# Shaping a minibinder against L-seryl-tRNA(Sec) selenium transferase

The target is L-seryl-tRNA(Sec) selenium transferase from Bacillota, or possibly one domain of it: MSDNIYEKFNVKKVINASGKMTILGGSRVNSDVLSYMKEGASNFYEVKDLLDKTGEYISRILNVEASYIVSSASSGIAQCIAAAISKEDYSLIMNLYNEDNNKREIIIPKGHIINYGTAIDIPISMGGGRIKEAGYSNKCEIKDVEALINDNTAALIYIKSHHCVQKGILDIDDYIEIGKKYNLPVIVDAAAEEDLIKYYNLGADAVIYSGTKALEGPTSGIVIGKREFINNLKLQGNGIGRVMKIGKENILGLTKAIEIYINKNKLSIMEQEERLNNFNLELNKINGVQAVNKRDEAGRAILRSEIFFDENITKISAVDIIKRLKSGEIKIYTRDYKASLGKIEIDIRDVSDDELNIILTKIKEILKV

The starting design is a 78-residue helical minibinder: SEEVLDLVRNFLHVAESPEEVQEFMDIARQHFSLEELEAIYDFLLENKFEYAAINDYFSLFFFEIEQLVESRREEEEQ

Folding the sequences together gives this model.
């Protein structure tokens, strides 16, 4: 590639020290993943066969019954809901929205959709589901779920993202046991979760992951689940999956990203400390500046430089520093929600060593040192 | 104010855990006035479709803000 895309299209360069930020395009993609994407884009495949074979490969290396690549976590939700409703009935697959079948109720704890028009509402509805909210926004027990189950219940869905730590909502184990008791499929939205087999092993029928979060792959998703459910999911390629297709390059890209993810040793905290050592050392030479490494609040193996700016000494607030970082020829995005406390966090997951030096130089420039 | 809303915008773009939501709420309880909390609530309500689409923790954050606003209103209605 000889084109400089930034110059050609007059877009500004960005250094992403915020971690994963959707408006910046998520994460950098591994070079081996890019190589697989290039292979996929440069060649032809029977796409259904490619999906089947990559799904079987991923299932083997995870030691699970079945898996299936989808175009995103959200499209995975929609297609799983449709699969739960229509199963193997081609009439329902082709006519998902025409009301010939009342069995489309989808039970979800109310606390998982407590807001006005969350993203989860849309993919459930796109899959033909009719949401039934269990319990209260801050309390959901087994009895609250069981009270909603009737002849029109098609599935249970559980959001295992940040909602899994909401106090008062029943544990996912209990939710899955309700599904077993009533012979209802349990769909788990685990888009950002790191453990690819935990919820499957608990007995979930389908577990949905984003390809771009923990997996650090291209725009995509993976559904891991029981053979029968995944077989029904695949049939949605004849239905709503027709408008949710994934490209061959992203099928191969995600497959490689999952392979790397399964086989990689976690990045050590010591390696991240080494990369941040000079950065923090140089910042700590500046009067009114204290930079220390901070471990991720959720205990993930992520280290960030937390920089405190004492405005009484620096004569410029953290809020103003952030504005200047974002306004240069290179826009620098940080984790800045603690700026009212004088604090900025630098996440280096998508920052090269050269980019880290650019951040350092810019901070010195703003502080006139 | 505008500075507080800018912090909320950044939070909604970068938050990756429920623990970060609790960290923000600890800051909010200690440092934000009822007026500022109500501004955050109104902002979340007005922009819910945009931010719900881009952050998995939007729903939890909005709920926590709502609960804090209700609690603070009760305290100040003495």
């Amino acid at each position: 590639m000889s084109d400089n895309i930034y110059e050609k299209f007059n877009v500004k360069k960005v250094i992403n020290a915020s971690g994963k930020m959707t408006i910046l395009g998520g994460s950098r993609v591994n070079s081996d993943v890019l190589s697989y994407m290039k292979e996929g884009a440069s060649n032809f495949y029977e796409v259904k066969d490619l999906l089947d074979k990559t799904g079987e490969y991923i299932s083997r290396i995870l030691n699970v019954e079945a898996s299936y690549i989808v175009s995103s976590a959200s499209s995975g939700i929609a297609q799983c809901i449709a699969a739960a409703i229509s199963k193997e009935d081609y009439s329902l697959i082709m006519n998902l929205y025409n009301e010939d079948n009342n069995k489309r109720e989808i039970i979800i704890p109310k606390g998982h959709i407590i807001n006005y028009g969350t993203a989860i509402d849309i993919p459930i509805s796109m899959g033909g589901g009719r949401i039934k909210e269990a319990g209260y926004s801050n309390k959901c027990e087994i009895k609250d779920v069981e009270a909603l189950i009737n002849d029109n219940t098609a599935a249970l869905i559980y959001i295992k993202s940040h909602h899994c730590v909401q106090k008062g909502i029943l544990d996912i184990d209990d939710y899955i046991e309700i599904g077993k008791k009533y012979n209802l499929p349990v769909i788990v939205d685990a888009a950002a979760e790191e453990d690819l087999i935990k919820y499957y092993n608990l007995g979930a029928d389908a577990v949905i992951y984003s390809g771009t979060k923990a997996l650090e792959g291209p725009t995509s998703g993976i559904v891991i689940g029981k053979r029968e459910f995944i077989n029904n999911l695949k049939l949605q390629g004849n239905g709503i999956g027709r408008v949710m297709k994934i490209g061959k390059e992203n099928i191969l890209g995600l497959t490689k990203a999952i392979e790397i993810y399964i086989n990689k040793n976690k990045l050590s905290i010591m390696e991240q400390e080494e990369r941040l050592n000079n950065f923090n050392l140089e910042l700590n030479k500046i009067n009114g500046v204290q930079a220390v490494n901070k471990r991720d609040e959720a205990g993930r193996a992520i280290l960030r430089s937390e920089i405190f700016f004492d405005e009484n000494i620096t004569k410029i607030s953290a809020v103003d520093i952030i504005k200047r970082l974002k306004s240069g020829e290179i826009k620098i995005y940080t984790r800045d929600y603690k700026a009212s406390l004088g604090k900025i966090e630098i996440d280096i997951r998508d920052v090269s060593d050269d980019e880290l030096n650019i951040i350092l130089t810019k901070i010195k420039e703003i502080l006139k040192v | 104010s505008e500075e507080v809303l800018d912090l909320v915008r950044n939070f909604l773009h970068v938050a990756e855990s429920p623990e970060e939501v609790q960290e923000f709420m600890d800051i909010a309880r200690q440092h934000f006035s009822l007026e500022e909390l109500e501004a955050i609530y109104d902002f979340l309500l007005e922009n819910k479709f945009e931010y719900a689409a881009i952050n998995d923790y939007f729903s939890l954050f909005f709920f926590e803000i709502e609960q804090l606003v209700e609690s603070r209103r009760e305290e100040e209605e003495q």

The target site consists mostly of loops. It mixes basic residues (Lys294, Arg300, Arg335, Lys338, Arg349) with acidic ones (Glu297, Glu345, Asp347) and the rings of Tyr116, His162, His163 and Tyr337. All structures and binding effects described here come from computation rather than measurement.

## E23Y

Problem: What happens when a glutamate in the binder's second helix becomes tyrosine?

Solution: The mutant is superior to the starting design by the score. Glu23 forms salt bridges with target Lys294 and Lys338, but lies near the like charges of Glu297 and Glu345. Tyr23 gives up those bridges and rests against target Tyr337 and Lys338, plausibly easing repulsion. Binder Glu16 also gains a salt bridge to target Arg335, and binder Glu20 a hydrogen bond and packing with Tyr337. This becomes the current lead.

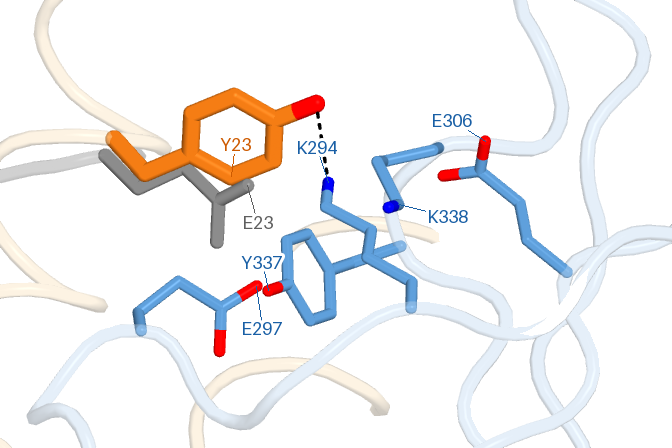
E23Y, with the old side chain gray, the new one orange, and target Lys294, Glu297, Tyr337 and Lys338 blue. Only one of the repeated predictions is pictured each time, with dashes for its possible hydrogen bonds; the text counts only contacts that most of the models share.

## L7A and K48E

Problem: How does a smaller side chain in helix 1 fare alongside a charge reversal in helix 3?

Solution: The pair is computed to be favorable. Ala7 keeps leucine's contact with target Tyr337 but loses Ala339. Where Lys48 lies against target Tyr116, Glu48 only grazes Ile114 and Asn115. Binder Tyr23 adds a hydrogen bond to target Lys338 and contact with Glu297, which may help, though neither replacement can be credited alone. Both carry forward.

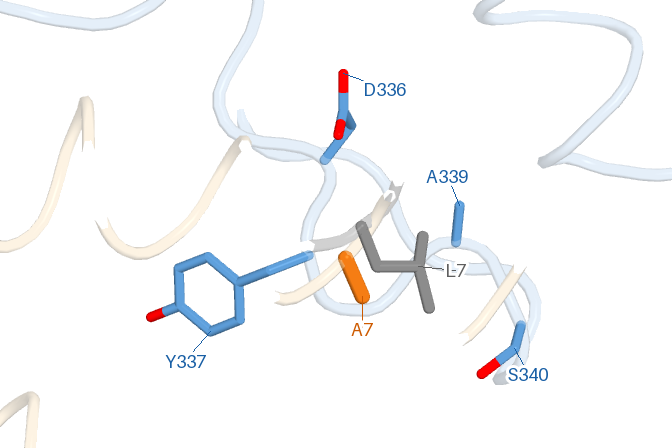
L7A beside target Asp336, Tyr337, Ala339 and Ser340.

## A7K and E16D

Problem: What follows from lysine at binder position 7 and a shorter acid in the loop after helix 1?

Solution: The mutant is far inferior by the score and is dropped. It cannot be placed reliably on the target. In the current lead, Ala7 touches target Tyr337, and Glu16 pairs with Arg300, Arg335 and Arg349. Aspartate may fall short of those arginines, or lysine may fit poorly.

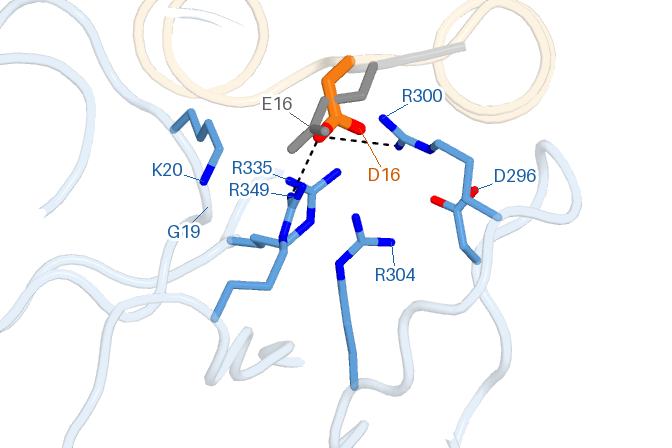
E16D among target Arg300, Arg304, Arg335 and Arg349.

## Y57L and F58M

Problem: What if two aromatic residues near the start of binder helix 4 lose their rings?

Solution: This is predicted to be damaging, so the current lead stands. Tyr57 only brushes target Ser161, whereas Leu57 meets His162; position 58 has no lasting target contact either way. Farther off, binder Glu16 loses its bridge to Arg335, and binder Glu20 its hydrogen bond to Tyr337. The rings may support the interface indirectly, through the fold.

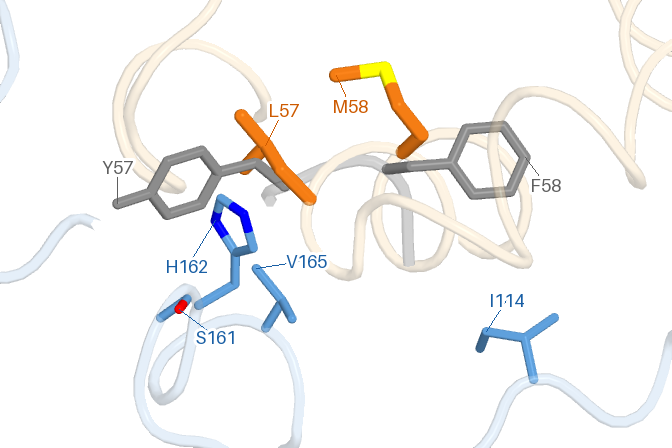
Y57L and F58M with target Ile114, Ser161, His162 and Val165.

## E20V

Problem: How does valine compare with glutamate early in binder helix 2?

Solution: It is computed to be strongly unfavorable, and Glu20 stays. Despite nearby target acids, glutamate makes a salt bridge with Arg335 and a hydrogen bond with Tyr337. Valine's side chain can do neither, which may explain why no dependable bound arrangement emerges.

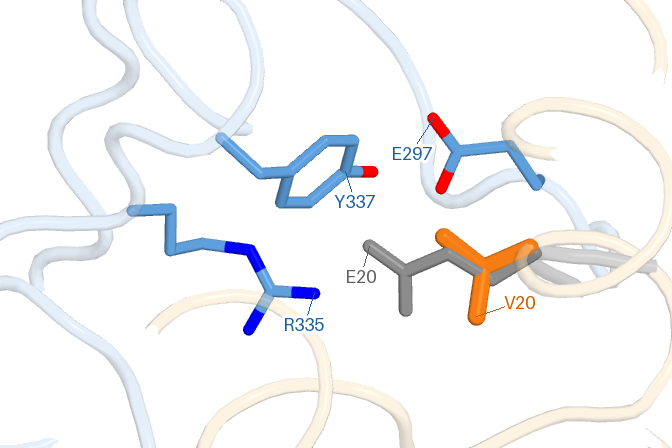
E20V laid onto the earlier design's pose, near target Glu297, Arg335 and Tyr337.

## S59G

Problem: What does removing a serine side chain from binder helix 4 do?

Solution: The replacement is predicted to be tolerated, about level with the current lead, and is not adopted. Ser59 has no persistent target contact to lose. Gly59 skims target His163, and binder Asp56 gains a backbone hydrogen bond to that histidine, without evident benefit.

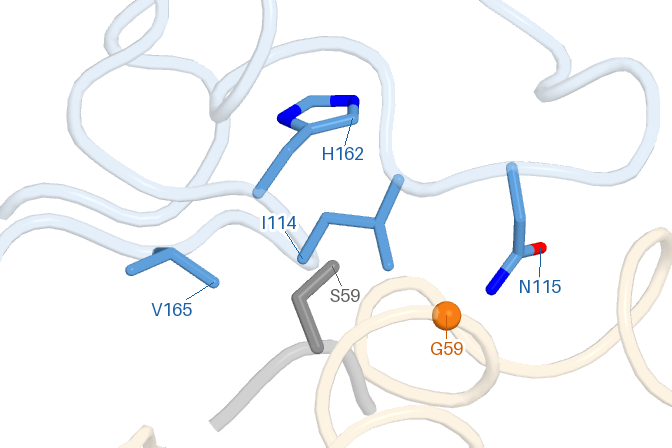
S59G with target Ile114, Asn115, His162 and Val165.

## F24E and A52H

Problem: Suppose binder helix 2 trades a ring for an acid, while helix 3 gains a histidine. What results?

Solution: By the score, the mutant is far inferior, and it is set aside. Glu24 touches target Tyr337 as phenylalanine does. His52 reaches target Ile114 and Tyr116, where alanine scarcely meets Asn115. However, binder Glu16 loses Arg335 and binder Glu20 loses Tyr337. A charge may suit the packing around Tyr337 poorly, although histidine could share the blame.

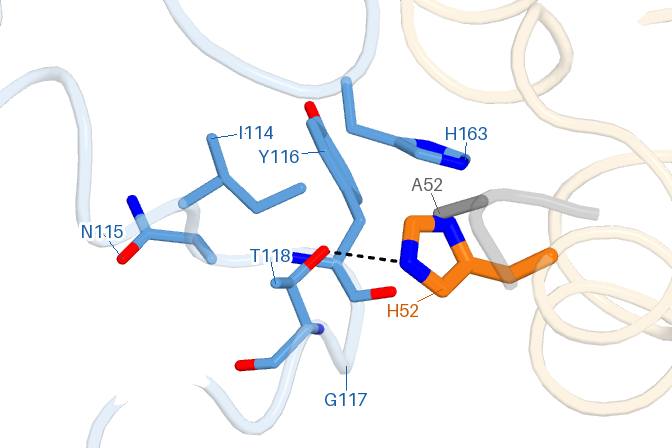
A52H near target Ile114, Asn115, Tyr116 and His163.

## V14L

Problem: What difference does one extra carbon make at the end of binder helix 1?

Solution: Leucine is predicted to be severely damaging, and valine remains. Val14 nestles against target Arg335 and Tyr337 while its backbone hydrogen-bonds to Arg335. The mutant has no trustworthy placement. Since both side chains are hydrophobic, size or shape is the likely difficulty.

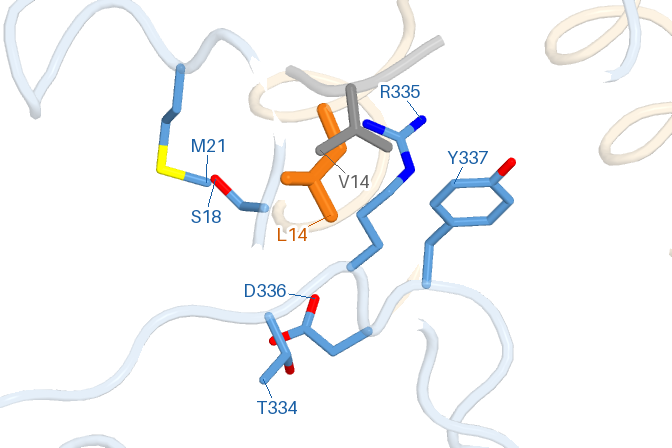
V14L beside target Met21, Arg335 and Tyr337.

## F32Y and L45E

Problem: How does the binder fare with a hydroxyl added to a loop residue and a helix 3 leucine turned acidic?

Solution: The combination is predicted to be advantageous, and both replacements enter the current lead. Neither position contacts the target consistently, before or after. Elsewhere, binder Pro18 gains contact with target His162, while binder Ala52 gains packing with Tyr116 and a backbone hydrogen bond to His163. A subtle shift in the fold is possible, but direct contacts offer no explanation.

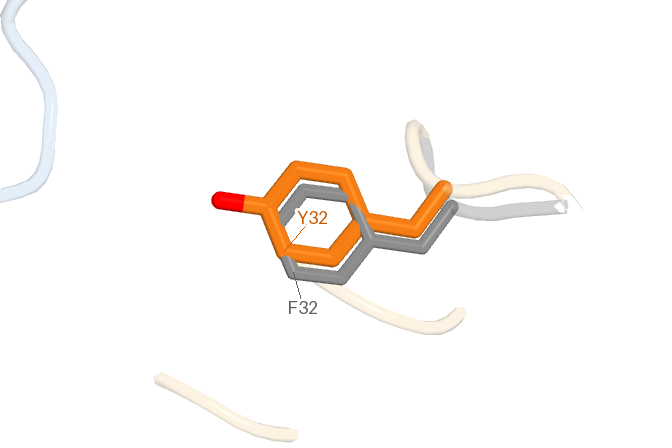
F32Y, with no target residue close enough to be drawn.

## E19Y and F24Y

Problem: What comes of placing two new tyrosines in binder helix 2?

Solution: The pair is computed to be unfavorable and is not kept. Tyr19 retains glutamate's contact with target Ala298 but loses Glu297, and Tyr24 still leans on Tyr337. Binder Glu16 and Glu20 part from Arg335 and Tyr337 respectively, suggesting that the replacements disturb their neighbors.

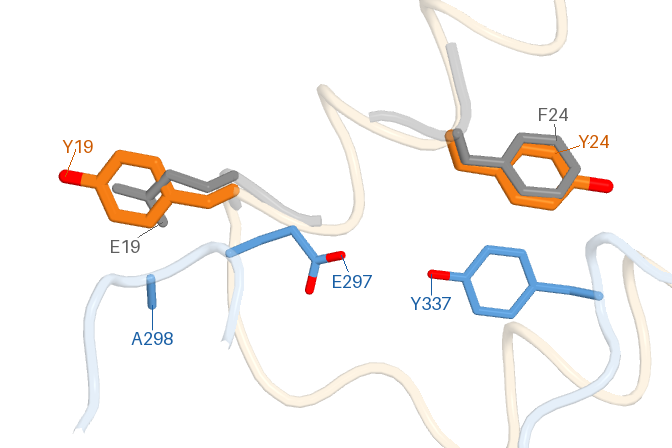
E19Y and F24Y with target Glu297, Ala298 and Tyr337.

## V14E and E20F

Problem: What if binder position 14 gains a charge while position 20 exchanges one for a ring?

Solution: This mutant is far inferior by the score, leaving the current lead in place. Its position on the target is uncertain. It removes both valine's hydrophobic fit and glutamate's polar bonds at target Arg335 and Tyr337. Given V14L and E20V, either loss might suffice.

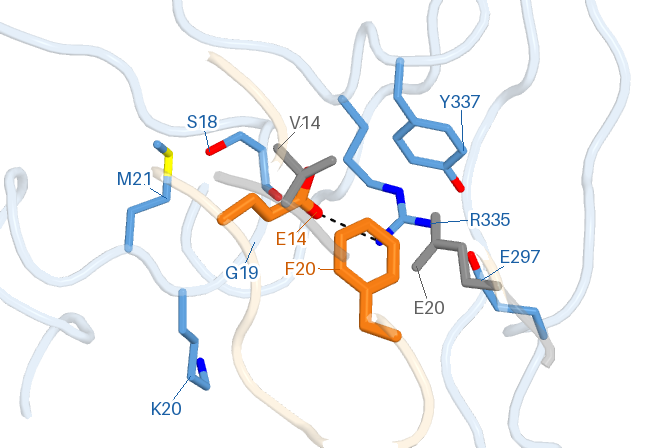
V14E and E20F near target Met21, Glu297, Arg335 and Tyr337.

## F11W and H13Y

Problem: How do larger rings perform in binder helix 1?

Solution: Together they are predicted to be damaging, and neither is retained. Their target partners are unchanged: Tyr337 for position 11, Met21 and Ile23 for position 13. Binder Asn10 gains contact with Tyr337, but binder Glu20 loses that residue and Glu16 loses Arg335. The added bulk may alter how the binder sits.

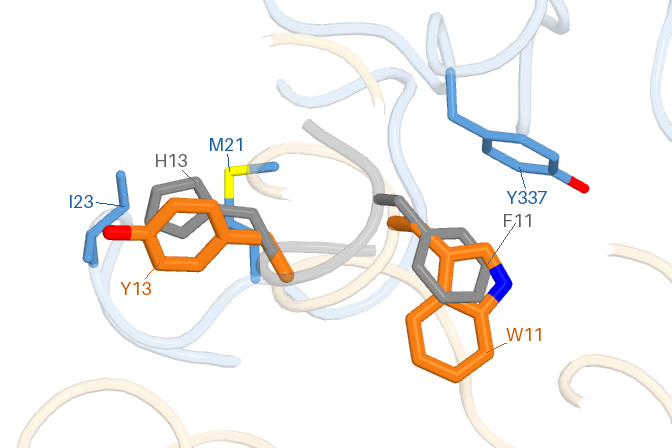
H13Y and F11W against target Met21, Ile23 and Tyr337.

## E16Y and F49M

Problem: What is the effect of tyrosine in the binder's first loop, together with methionine in helix 3?

Solution: The mutant is computed to be highly unfavorable and is discarded, with no convincing bound structure. Tyrosine cannot reproduce the salt bridges from Glu16 to the target arginines, and methionine removes the ring that meets target Tyr116. Both mutants altering Glu16 fare very poorly, hinting that its length and charge matter, though neither isolates it.

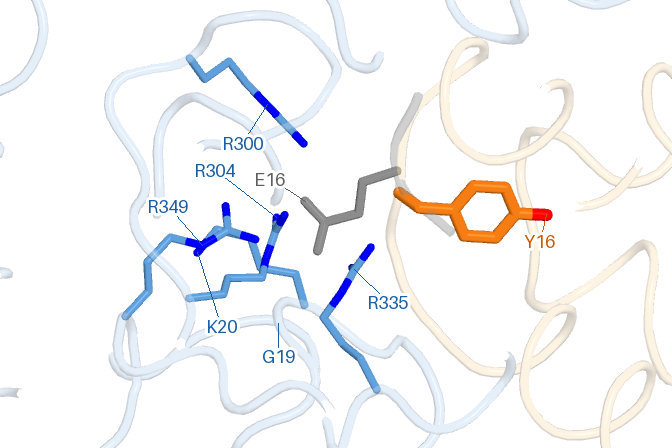
E16Y among target Lys20, Arg300, Arg335 and Arg349.

## Y23E and N55T

Problem: What happens when glutamate returns to binder position 23 and a loop asparagine becomes threonine?

Solution: The mutant is about equal by the score, and the current lead is kept. Glu23 swaps tyrosine's hydrogen bonds to target Lys294 and Lys338 for salt bridges, again near like charges. Thr55 preserves the backbone hydrogen bond to target His163. Binder Glu16 loses Arg335 and Glu20 loses Tyr337, so those losses do not always bring a penalty. New contacts from binder Glu20 to Arg304 and binder Ile27 to Leu341 may compensate.

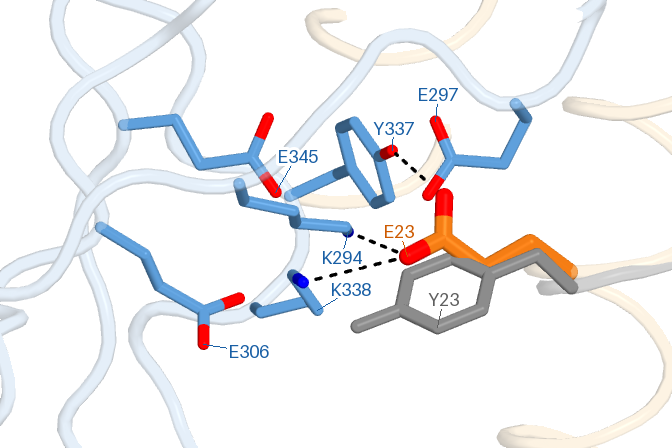
Y23E beside target Lys294, Glu297, Tyr337, Lys338 and Glu345.

## The resulting design

The best design overall carries L7A, E23Y, F32Y, L45E and K48E: SEEVLDAVRNFLHVAESPEEVQYFMDIARQHYSLEELEAIYDFLEENEFEYAAINDYFSLFFFEIEQLVESRREEEEQ

It is far superior to the starting design by the score, and its interface is predicted with confidence.

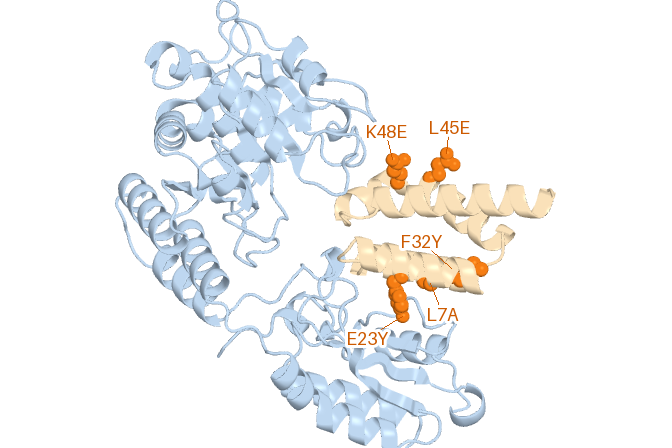
The whole final complex, with the target pale blue, the binder pale orange, and side chains that differ from the start as orange spheres.

## What this target wants

The predictions favor a binder built around target Arg335 and Tyr337. On the binder, that means compact, hydrophobic Val14, acidic Glu20, and phenylalanines at 11 and 24, with Asn10 hydrogen-bonding to the target backbone. A long acid at binder position 16 appears to suit the arginine cluster. Tyrosine suits the mixed charges facing position 23, although glutamate does about as well in a later design alongside N55T.

At the edges, the predictions favor binder Ala7 with Glu48, and Tyr32 with Glu45, each supported only as a pair. They argue most directly against leucine at 14 and valine at 20. Less directly, they discourage shortening or neutralizing Glu16, charging position 24, enlarging the helix 1 rings, or removing the rings at 57 and 58.